Mutations in a nanobody designed against a Streptomyces metallophosphoesterase

The target is a metallophosphoesterase from an unclassified Streptomyces, possibly a single domain of it: MAGTRIHVVSDVHGNAKDLARAGEGADALVCLGDLVLFLDYRDHSRGIFPDLFGAEAATRVVELRTARRFEEARAFQRTLWAGIDREQALEAAVRRQYAELFAAFPTPTYATYGNVDVPRLWPEYARPSTP

The starting nanobody, numbered sequentially rather than by an antibody scheme, is: QVQLVESGGGLVQPGGSLRLSCAASGSISSFNIMGWYRQAPGEQRESVASMTRKGRTFYADSVKGRFTISRDNAKNTVALQMNSLKPEDTAVYYCHALLYADRRLTSYWGQGTQVTVSS

Computed backbone of the complex, before any changes:
Amino acid sequence: MAGTRIHVVSDVHGNAKDLARAGEGADALVCLGDLVLFLDYRDHSRGIFPDLFGAEAATRVVELRTARRFEEARAFQRTLWAGIDREQALEAAVRRQYAELFAAFPTPTYATYGNVDVPRLWPEYARPSTP
Amino acid sequence: QVQLVESGGGLVQPGGSLRLSCAASGSISSFNIMGWYRQAPGEQRESVASMTRKGRTFYADSVKGRFTISRDNAKNTVALQMNSLKPEDTAVYYCHALLYADRRLTSYWGQGTQVTVSS
Repeated sequence: MAGTRIHVVSDVHGNAKDLARAGEGADALVCLGDLVLFLDYRDHSRGIFPDLFGAEAATRVVELRTARRFEEARAFQRTLWAGIDREQALEAAVRRQYAELFAAFPTPTYATYGNVDVPRLWPEYARPSTP
Repeated sequence: QVQLVESGGGLVQPGGSLRLSCAASGSISSFNIMGWYRQAPGEQRESVASMTRKGRTFYADSVKGRFTISRDNAKNTVALQMNSLKPEDTAVYYCHALLYADRRLTSYWGQGTQVTVSS
């Protein structure tokens, strides 16, 4: 006899297609957060960072971090952020990502936010779990 | 070498409007960020409005709903429409651009244009 199947996912990082597939074959999906994609090391055009600053700036950050030039990477990012309200910038970008991701959740899904998520926005997009 | 030249400043009554313009000597589509800063006497320079290459806009809380940043790529200009001006908007306004090129991140600044809001 098959019991209730629950799949658990984490570290989604903006991958709506993988999220939609994660519930296949299960009665429910539990999502442990980390939904937001900030910068994709395999595709420097994907994520909040290149959406704000461009893919070439994202490539530079990846190059510096891969070369272990962390101080230079931090300084580079500080200069880019200096004239931008970080909360304003992240809110708009995260709202777009959350709208796409939460629409892709298979039903039912039980989700919680992780340390890279924006909890104050979560109630606007998170659906109640099915009772 | 990129040069930025502001225009459109002046004296205006409270509640009035002004439109600042910033002409760039190079293509503005290459800049990672363009925007406007202001500095009142005795204050530190603060960001007022900015725009990313993809056209996303950001505003200081004190100007949201009153100021609008826009650009014209064909004319290589960035503009700041300032409506419902208040005395606390009095400052020198600076055009700013941030460019990543030749593996170097460079800030460019205009010379500033004075905006004075007074009855």

All structures and outcomes are computed predictions of the interface, with no experiment behind them.

Trial 1 makes the CDR2 mutation K54R, which is predicted to be tolerated, with essentially no change. Arginine keeps the salt bridge that lysine forms with target D51, as expected for an exchange of positive side chains. Binder R56 also pairs with that aspartate, without evident benefit. The starting design remains the baseline, the best design so far.

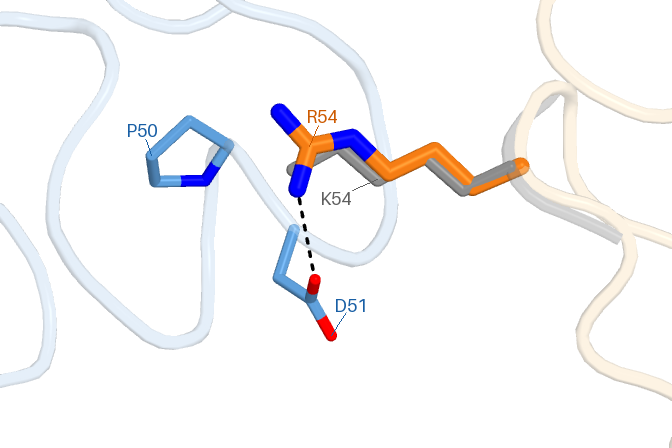
K54R beside target P50 and D51, with the old side chain in gray, the new one in orange and target residues in blue. Dashes in these pictures mark polar contacts in a single prediction; the text goes by what most predictions agree on, which may be fewer bonds.

Trial 2 combines R53S and F58N in CDR2 with L98I and Y100Q in CDR3, and is predicted to be severely damaging. In the baseline, binder R53 forms a salt bridge with target E56, and binder F58 rests against target I84, Q88 and A89. Binder L98 meets target T79 and L80, while binder Y100 covers target E56, A57, R60 and F76. The variant cannot be placed reliably. Losing a charge and both aromatic rings may be too costly, but no single mutation can be blamed.

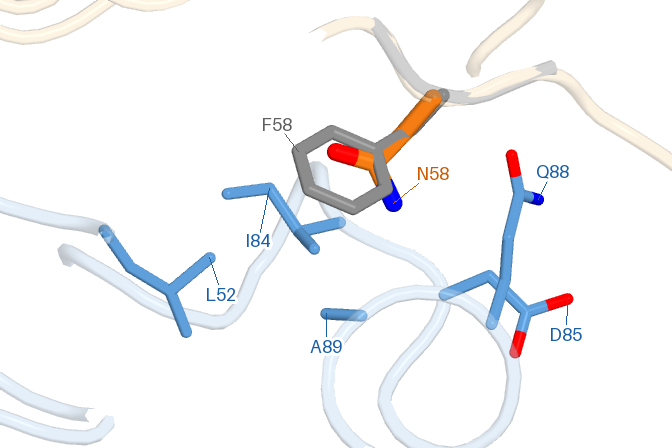
F58N near target I84, Q88 and A89, with the variant overlaid on the baseline pose.

In trial 3, I33V in CDR1 is predicted to stabilize the complex. Valine is a methylene group smaller than isoleucine, yet keeps the hydrophobic contact with target F53 and I84. Elsewhere, binder R56 gains a salt bridge with target D51 and contact with target R96. The smaller side chain may let the neighboring loop settle better, although the local contacts alone do not explain the gain. I33V enters the baseline.

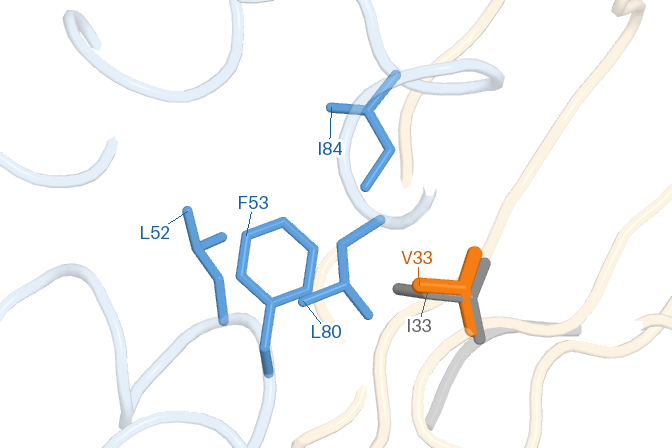
I33V among target L52, F53, L80 and I84.

Trial 4 tests F58T in CDR2, and the mutation is predicted to be advantageous. Threonine gives up the ring's contact with target I84, keeps Q88 and A89, and now lies against target D85 and hydrogen-bonds to its backbone. Binder Y37 and T52 also gain hydrogen bonds, to the backbones of target G83 and L52 respectively. A short side chain with both a hydroxyl and a methyl group appears to suit this junction of loop and helix, where the target's backbone is accessible. F58T is carried forward.

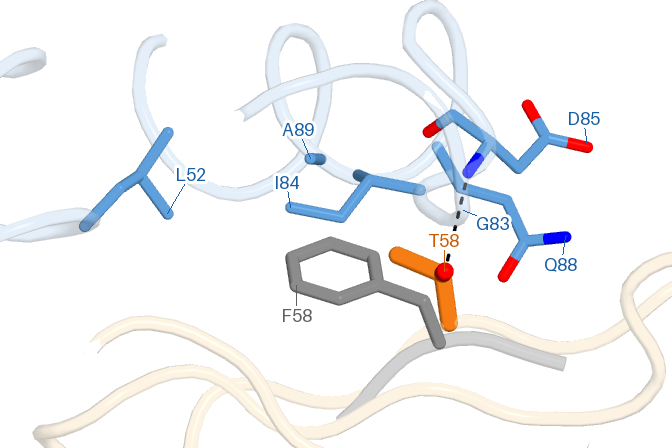
F58T beside target I84, D85, Q88 and A89.

R103K, the CDR3 mutation of trial 5, is predicted to destabilize the complex. The baseline arginine sits near the like charge of target R60 but compensates with a salt bridge to target E63. Lysine keeps the unfavorable neighbor and loses the bridge, perhaps because it lacks arginine's reach and broad guanidinium group. Binder Y37 also loses its bond to target G83, and binder Y100 its contact with target A57. R103 stays.

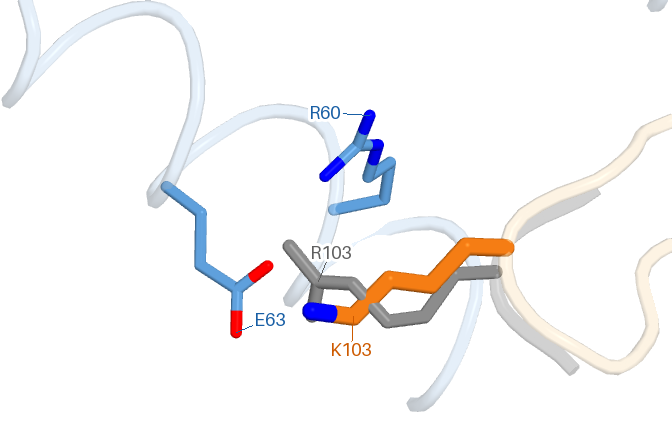
R103K near target R60 and E63.

Trial 6 introduces Y100L in CDR3, which is predicted to be strongly damaging. The tyrosine spans target E56, A57, R60 and F76, and with leucine no dependable binding mode emerges. In this sequence context, the broad ring may be needed to hold CDR3 against the target's helices. The baseline is unchanged.

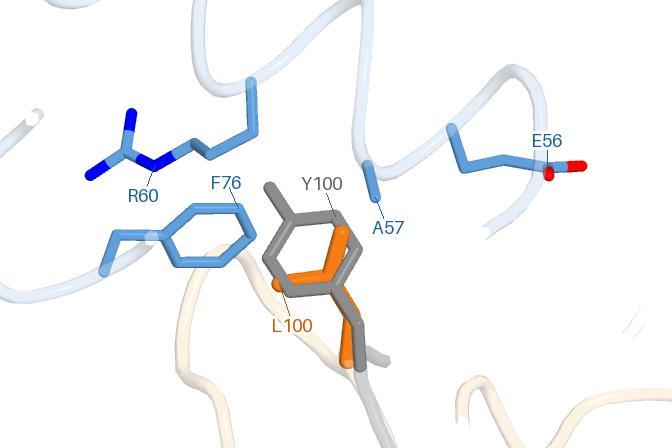
Y100L facing target E56, A57, R60 and F76.

Trial 7 brings together N32F in CDR1, S50L and R56K in CDR2, and Y100S in CDR3; the set is predicted to destabilize the complex greatly. Before mutation, binder N32 hydrogen-bonds to the backbone of target F53, and binder S50 just grazes target G83 and I84. Binder R56 pairs with target D51 and lies against target L52 and R96. The variant's placement is uncertain. Phenylalanine cannot make the asparagine's side-chain hydrogen bond, leucine may crowd the target loop, and serine cannot cover the tyrosine's patch, but these effects are inseparable here.

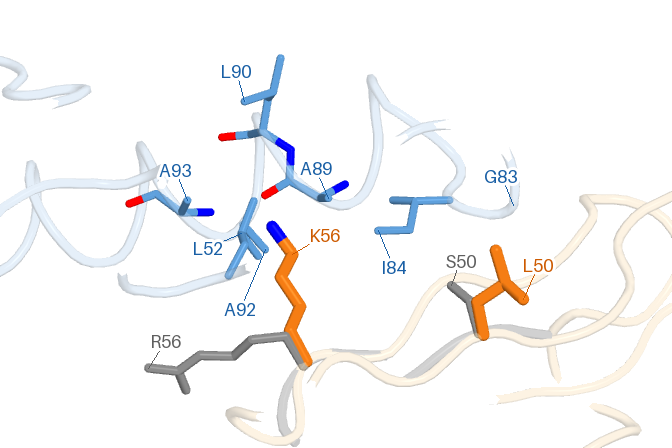
R56K and S50L near target L52, G83, I84 and A89, with the variant overlaid on the baseline pose.

For trial 8, the CDR2 mutation R56Q is predicted to be tolerated, leaving the interface about as good as before. Arginine's salt bridge with target D51 disappears, but so does its like-charge approach to target R96. Glutamine lies against target L52, A89 and A92, and hydrogen-bonds to R96 and the backbone of A89. A hydrogen bond to the backbone of target L52 also passes from binder T52 to the backbone of binder R53. Gains and losses seem to cancel, suggesting that position 56 needs no charge. The mutation is not retained.

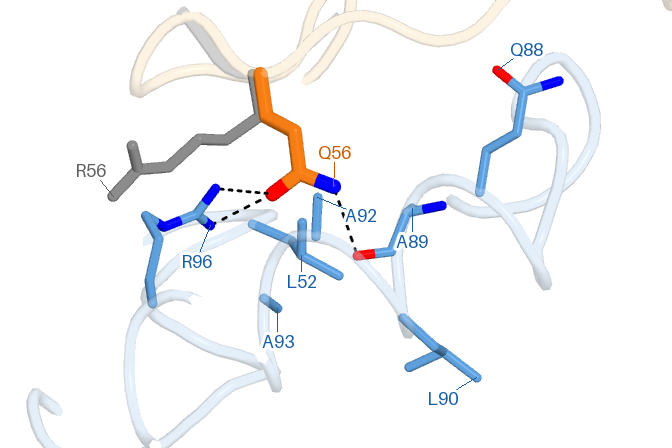
R56Q among target L52, A89, A92 and R96.

Trial 9 joins R53Q in CDR2 to L98W, Y100W and R103M in CDR3, a combination predicted to be highly damaging. It removes the charges that pair with target E56 and E63, and puts bulky tryptophans at the positions facing target T79, L80 and F76. No reliable complex is modelled, so lost charge pairing and crowding are both only possible causes.

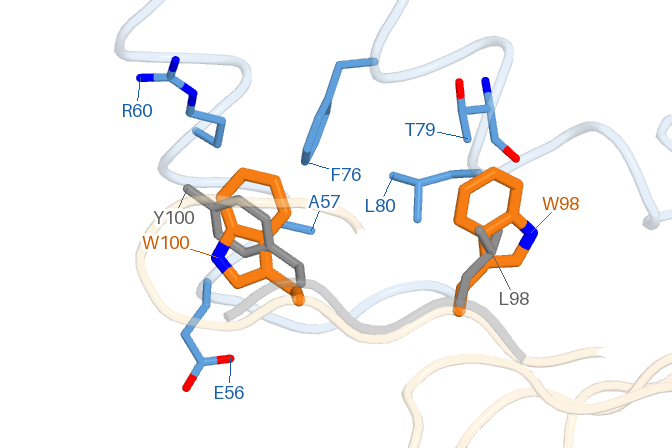
Y100W and L98W near target R60, F76, T79 and L80, with the variant overlaid on the baseline pose.

In trial 10, L98Q in CDR3 is predicted to destabilize the complex sharply. Leucine nestles against target T79 and L80, whereas the glutamine variant finds no well-defined position on the target. Burying an amide against this largely nonpolar helix surface probably costs hydration without supplying adequate replacement hydrogen bonds. L98 stays.

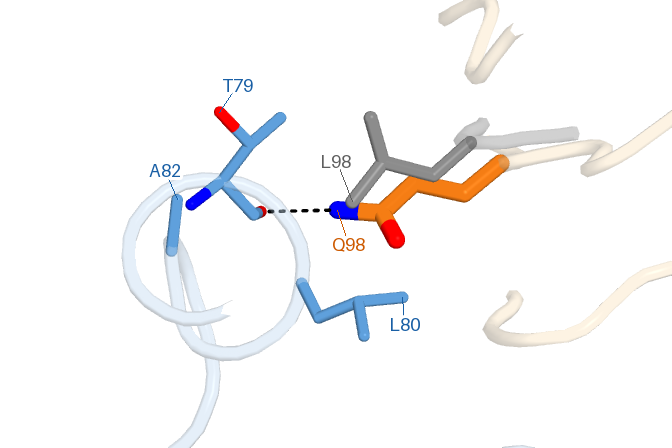
L98Q beside target T79, L80 and A82.

The mutations of trial 11 are T52Y, K54W and T58V in CDR2 and Y100Q in CDR3, and together they are predicted to be severely damaging. Baseline T52 and T58 hydrogen-bond to the backbones of target L52 and D85, and baseline K54 lies against target D51. The variant's orientation is unresolved. Large rings may obstruct the close approach of CDR2, valine lacks threonine's hydroxyl, and glutamine offers target F76 little nonpolar surface; their individual shares are unknown.

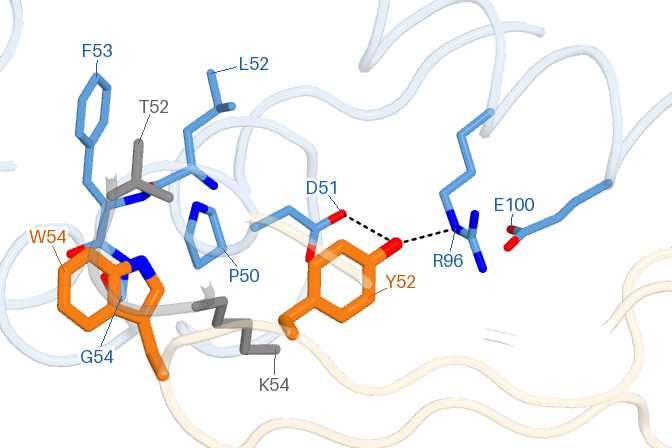
K54W and T52Y near target D51, L52, F53 and R96.

Trial 12 combines R53K, R56V and Y59D in CDR2 with Y100L in CDR3, and is predicted to be advantageous. Binder K53 preserves the salt bridge with target E56 and adds contact with target F53. The backbones of binder K53 and K54 both gain hydrogen bonds to the backbone of target L52. Binder V56 gives up the bridge to target D51, escapes the like charge of target R96, and fits against the nonpolar target residues L52, A89 and A92. Binder D59 keeps the hydrogen bond to target Q88, which uses the binder's backbone and so does not require tyrosine.

Binder L100 retains target E56, A57 and F76 but releases R60, which binder R103 now lies against and hydrogen-bonds through its own backbone. The bond from binder Y37 to target G83 is lost. Because Y100L alone is strongly damaging in trial 6, its effect evidently depends on context, and the CDR2 changes may supply the anchoring it needs. No one mutation can be credited, and all four enter the baseline.

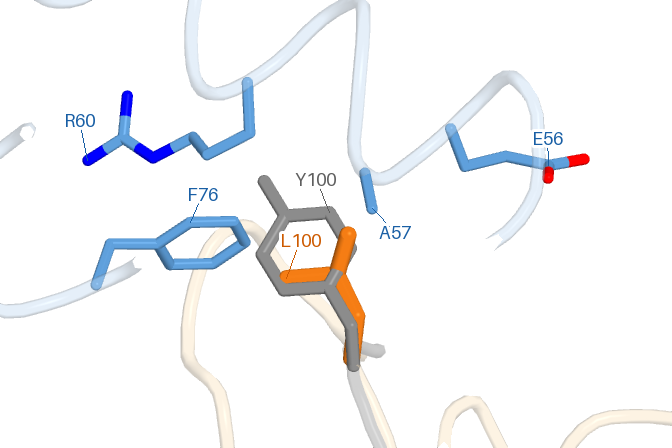
Y100L beside target E56, A57, R60 and F76.

Trial 13 makes L98N in CDR3, which is predicted to be very damaging. The nanobody adopts a different pose, in which the asparagine leaves target T79 and L80 and hydrogen-bonds to target R96 and the backbone of D51. These bonds belong to a poorer arrangement overall. As with glutamine, a polar amide seems unable to do leucine's hydrophobic work, and L98 is kept.

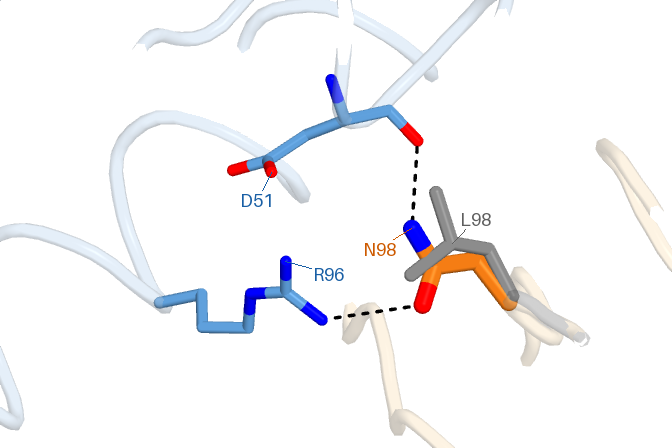
L98N near target D51 and R96, with the baseline binder overlaid on the new pose.

Trial 14 applies V33F in CDR1 with K54Y, V56M and D59Y in CDR2; the result is predicted to destabilize the complex greatly. Baseline V33 fits against target F53 and I84, and baseline V56 against target L52, A89 and A92. Baseline K54 touches target D51 and uses its backbone to bond with target L52 and R96, as D59 does with target Q88. No trustworthy placement is found for the variant. Added bulk may overfill the sites held by the valines, although none of these mutations is tested alone.

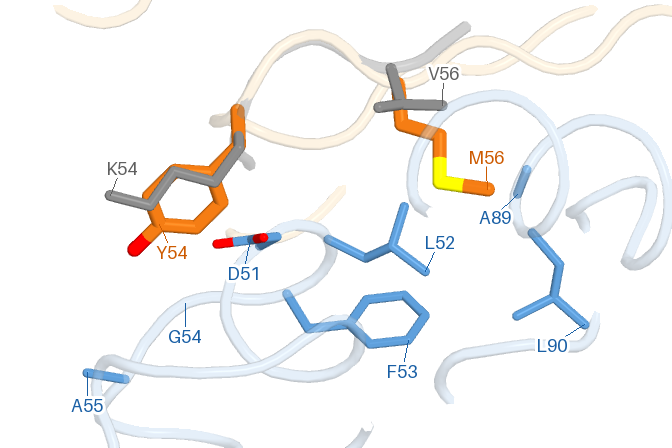
V56M and K54Y near target D51, L52 and A89, with the variant overlaid on the baseline pose.

S50E in CDR2, tested in trial 15, is predicted to be strongly damaging. In the current baseline, the serine hydrogen-bonds to the backbone of target G83, while glutamate holds no consistent contact with the target. The salt bridge between binder K53 and target E56 is also lost, as is the contact of binder L98 with target L80. A longer, charged side chain probably cannot be accommodated so close to the target's backbone. S50 stays.

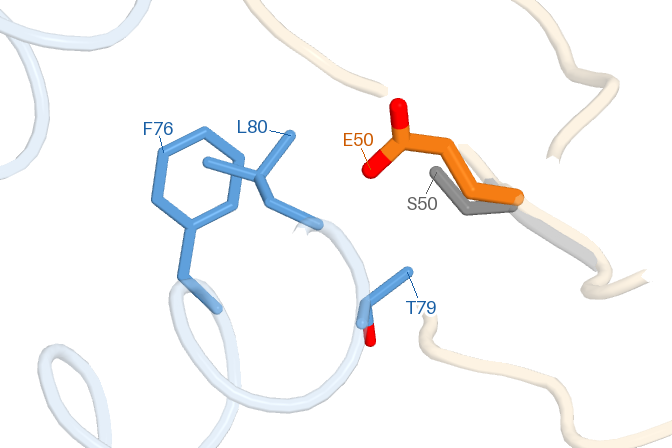
S50E with target F76, T79 and L80, and the baseline binder overlaid on the new pose.

In trial 16, S50M at the same CDR2 position is predicted to destabilize the complex markedly. Methionine only brushes target G83 and I84, without serine's hydrogen bond, and binder L98 again loses target L80. Since both a charged and a nonpolar replacement fare badly, the position likely depends on serine's small size, its hydroxyl, or both. The baseline is unchanged.

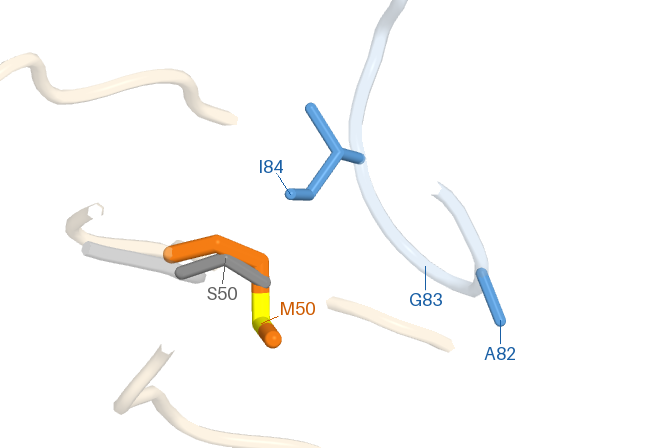
S50M beside target A82, G83 and I84.

The best design is that of trial 12, carrying I33V, R53K, R56V, F58T, Y59D and Y100L. Its interface is modelled with confidence and is predicted to be far better than the starting one. Its sequence is: QVQLVESGGGLVQPGGSLRLSCAASGSISSFNVMGWYRQAPGEQRESVASMTKKGVTTDADSVKGRFTISRDNAKNTVALQMNSLKPEDTAVYYCHALLLADRRLTSYWGQGTQVTVSS

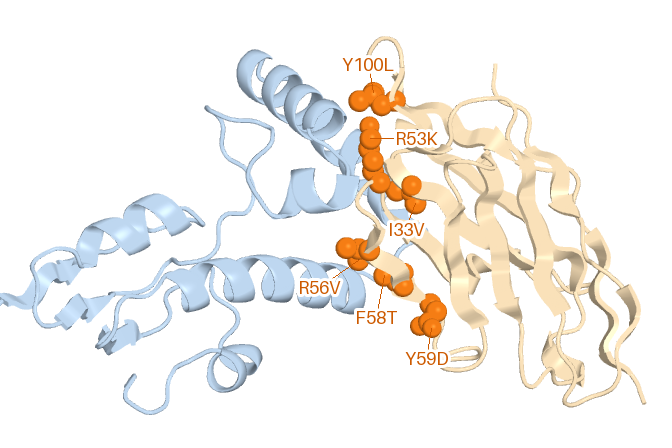
The final complex, with the target in pale blue, the binder in pale orange and side chains that differ from the start as orange spheres.

For this target, the predictions favor compact side chains and hydrogen bonds to exposed backbone. Small polar residues serve the target's G83 to D85 loop, notably binder S50 and T58 alongside framework S47, while binder N32 and T52 bond to the backbones of target F53 and L52. Modest hydrophobic residues cover the nonpolar patches: binder V33 on target F53 and I84, V56 on target L52, A89 and A92, and L98 and L105 along the target's F76 to L80 helix. Positive residues suit the acidic sites, with binder K53 at target E56 and arginine preferred to lysine at binder 103 for target E63. Binder position 100 is suited by tyrosine, or by leucine only in the company of the trial 12 CDR2 mutations. The predictions disfavor polar amides at binder 98, long side chains at binder 50 and, less certainly, several bulky substitutions at once.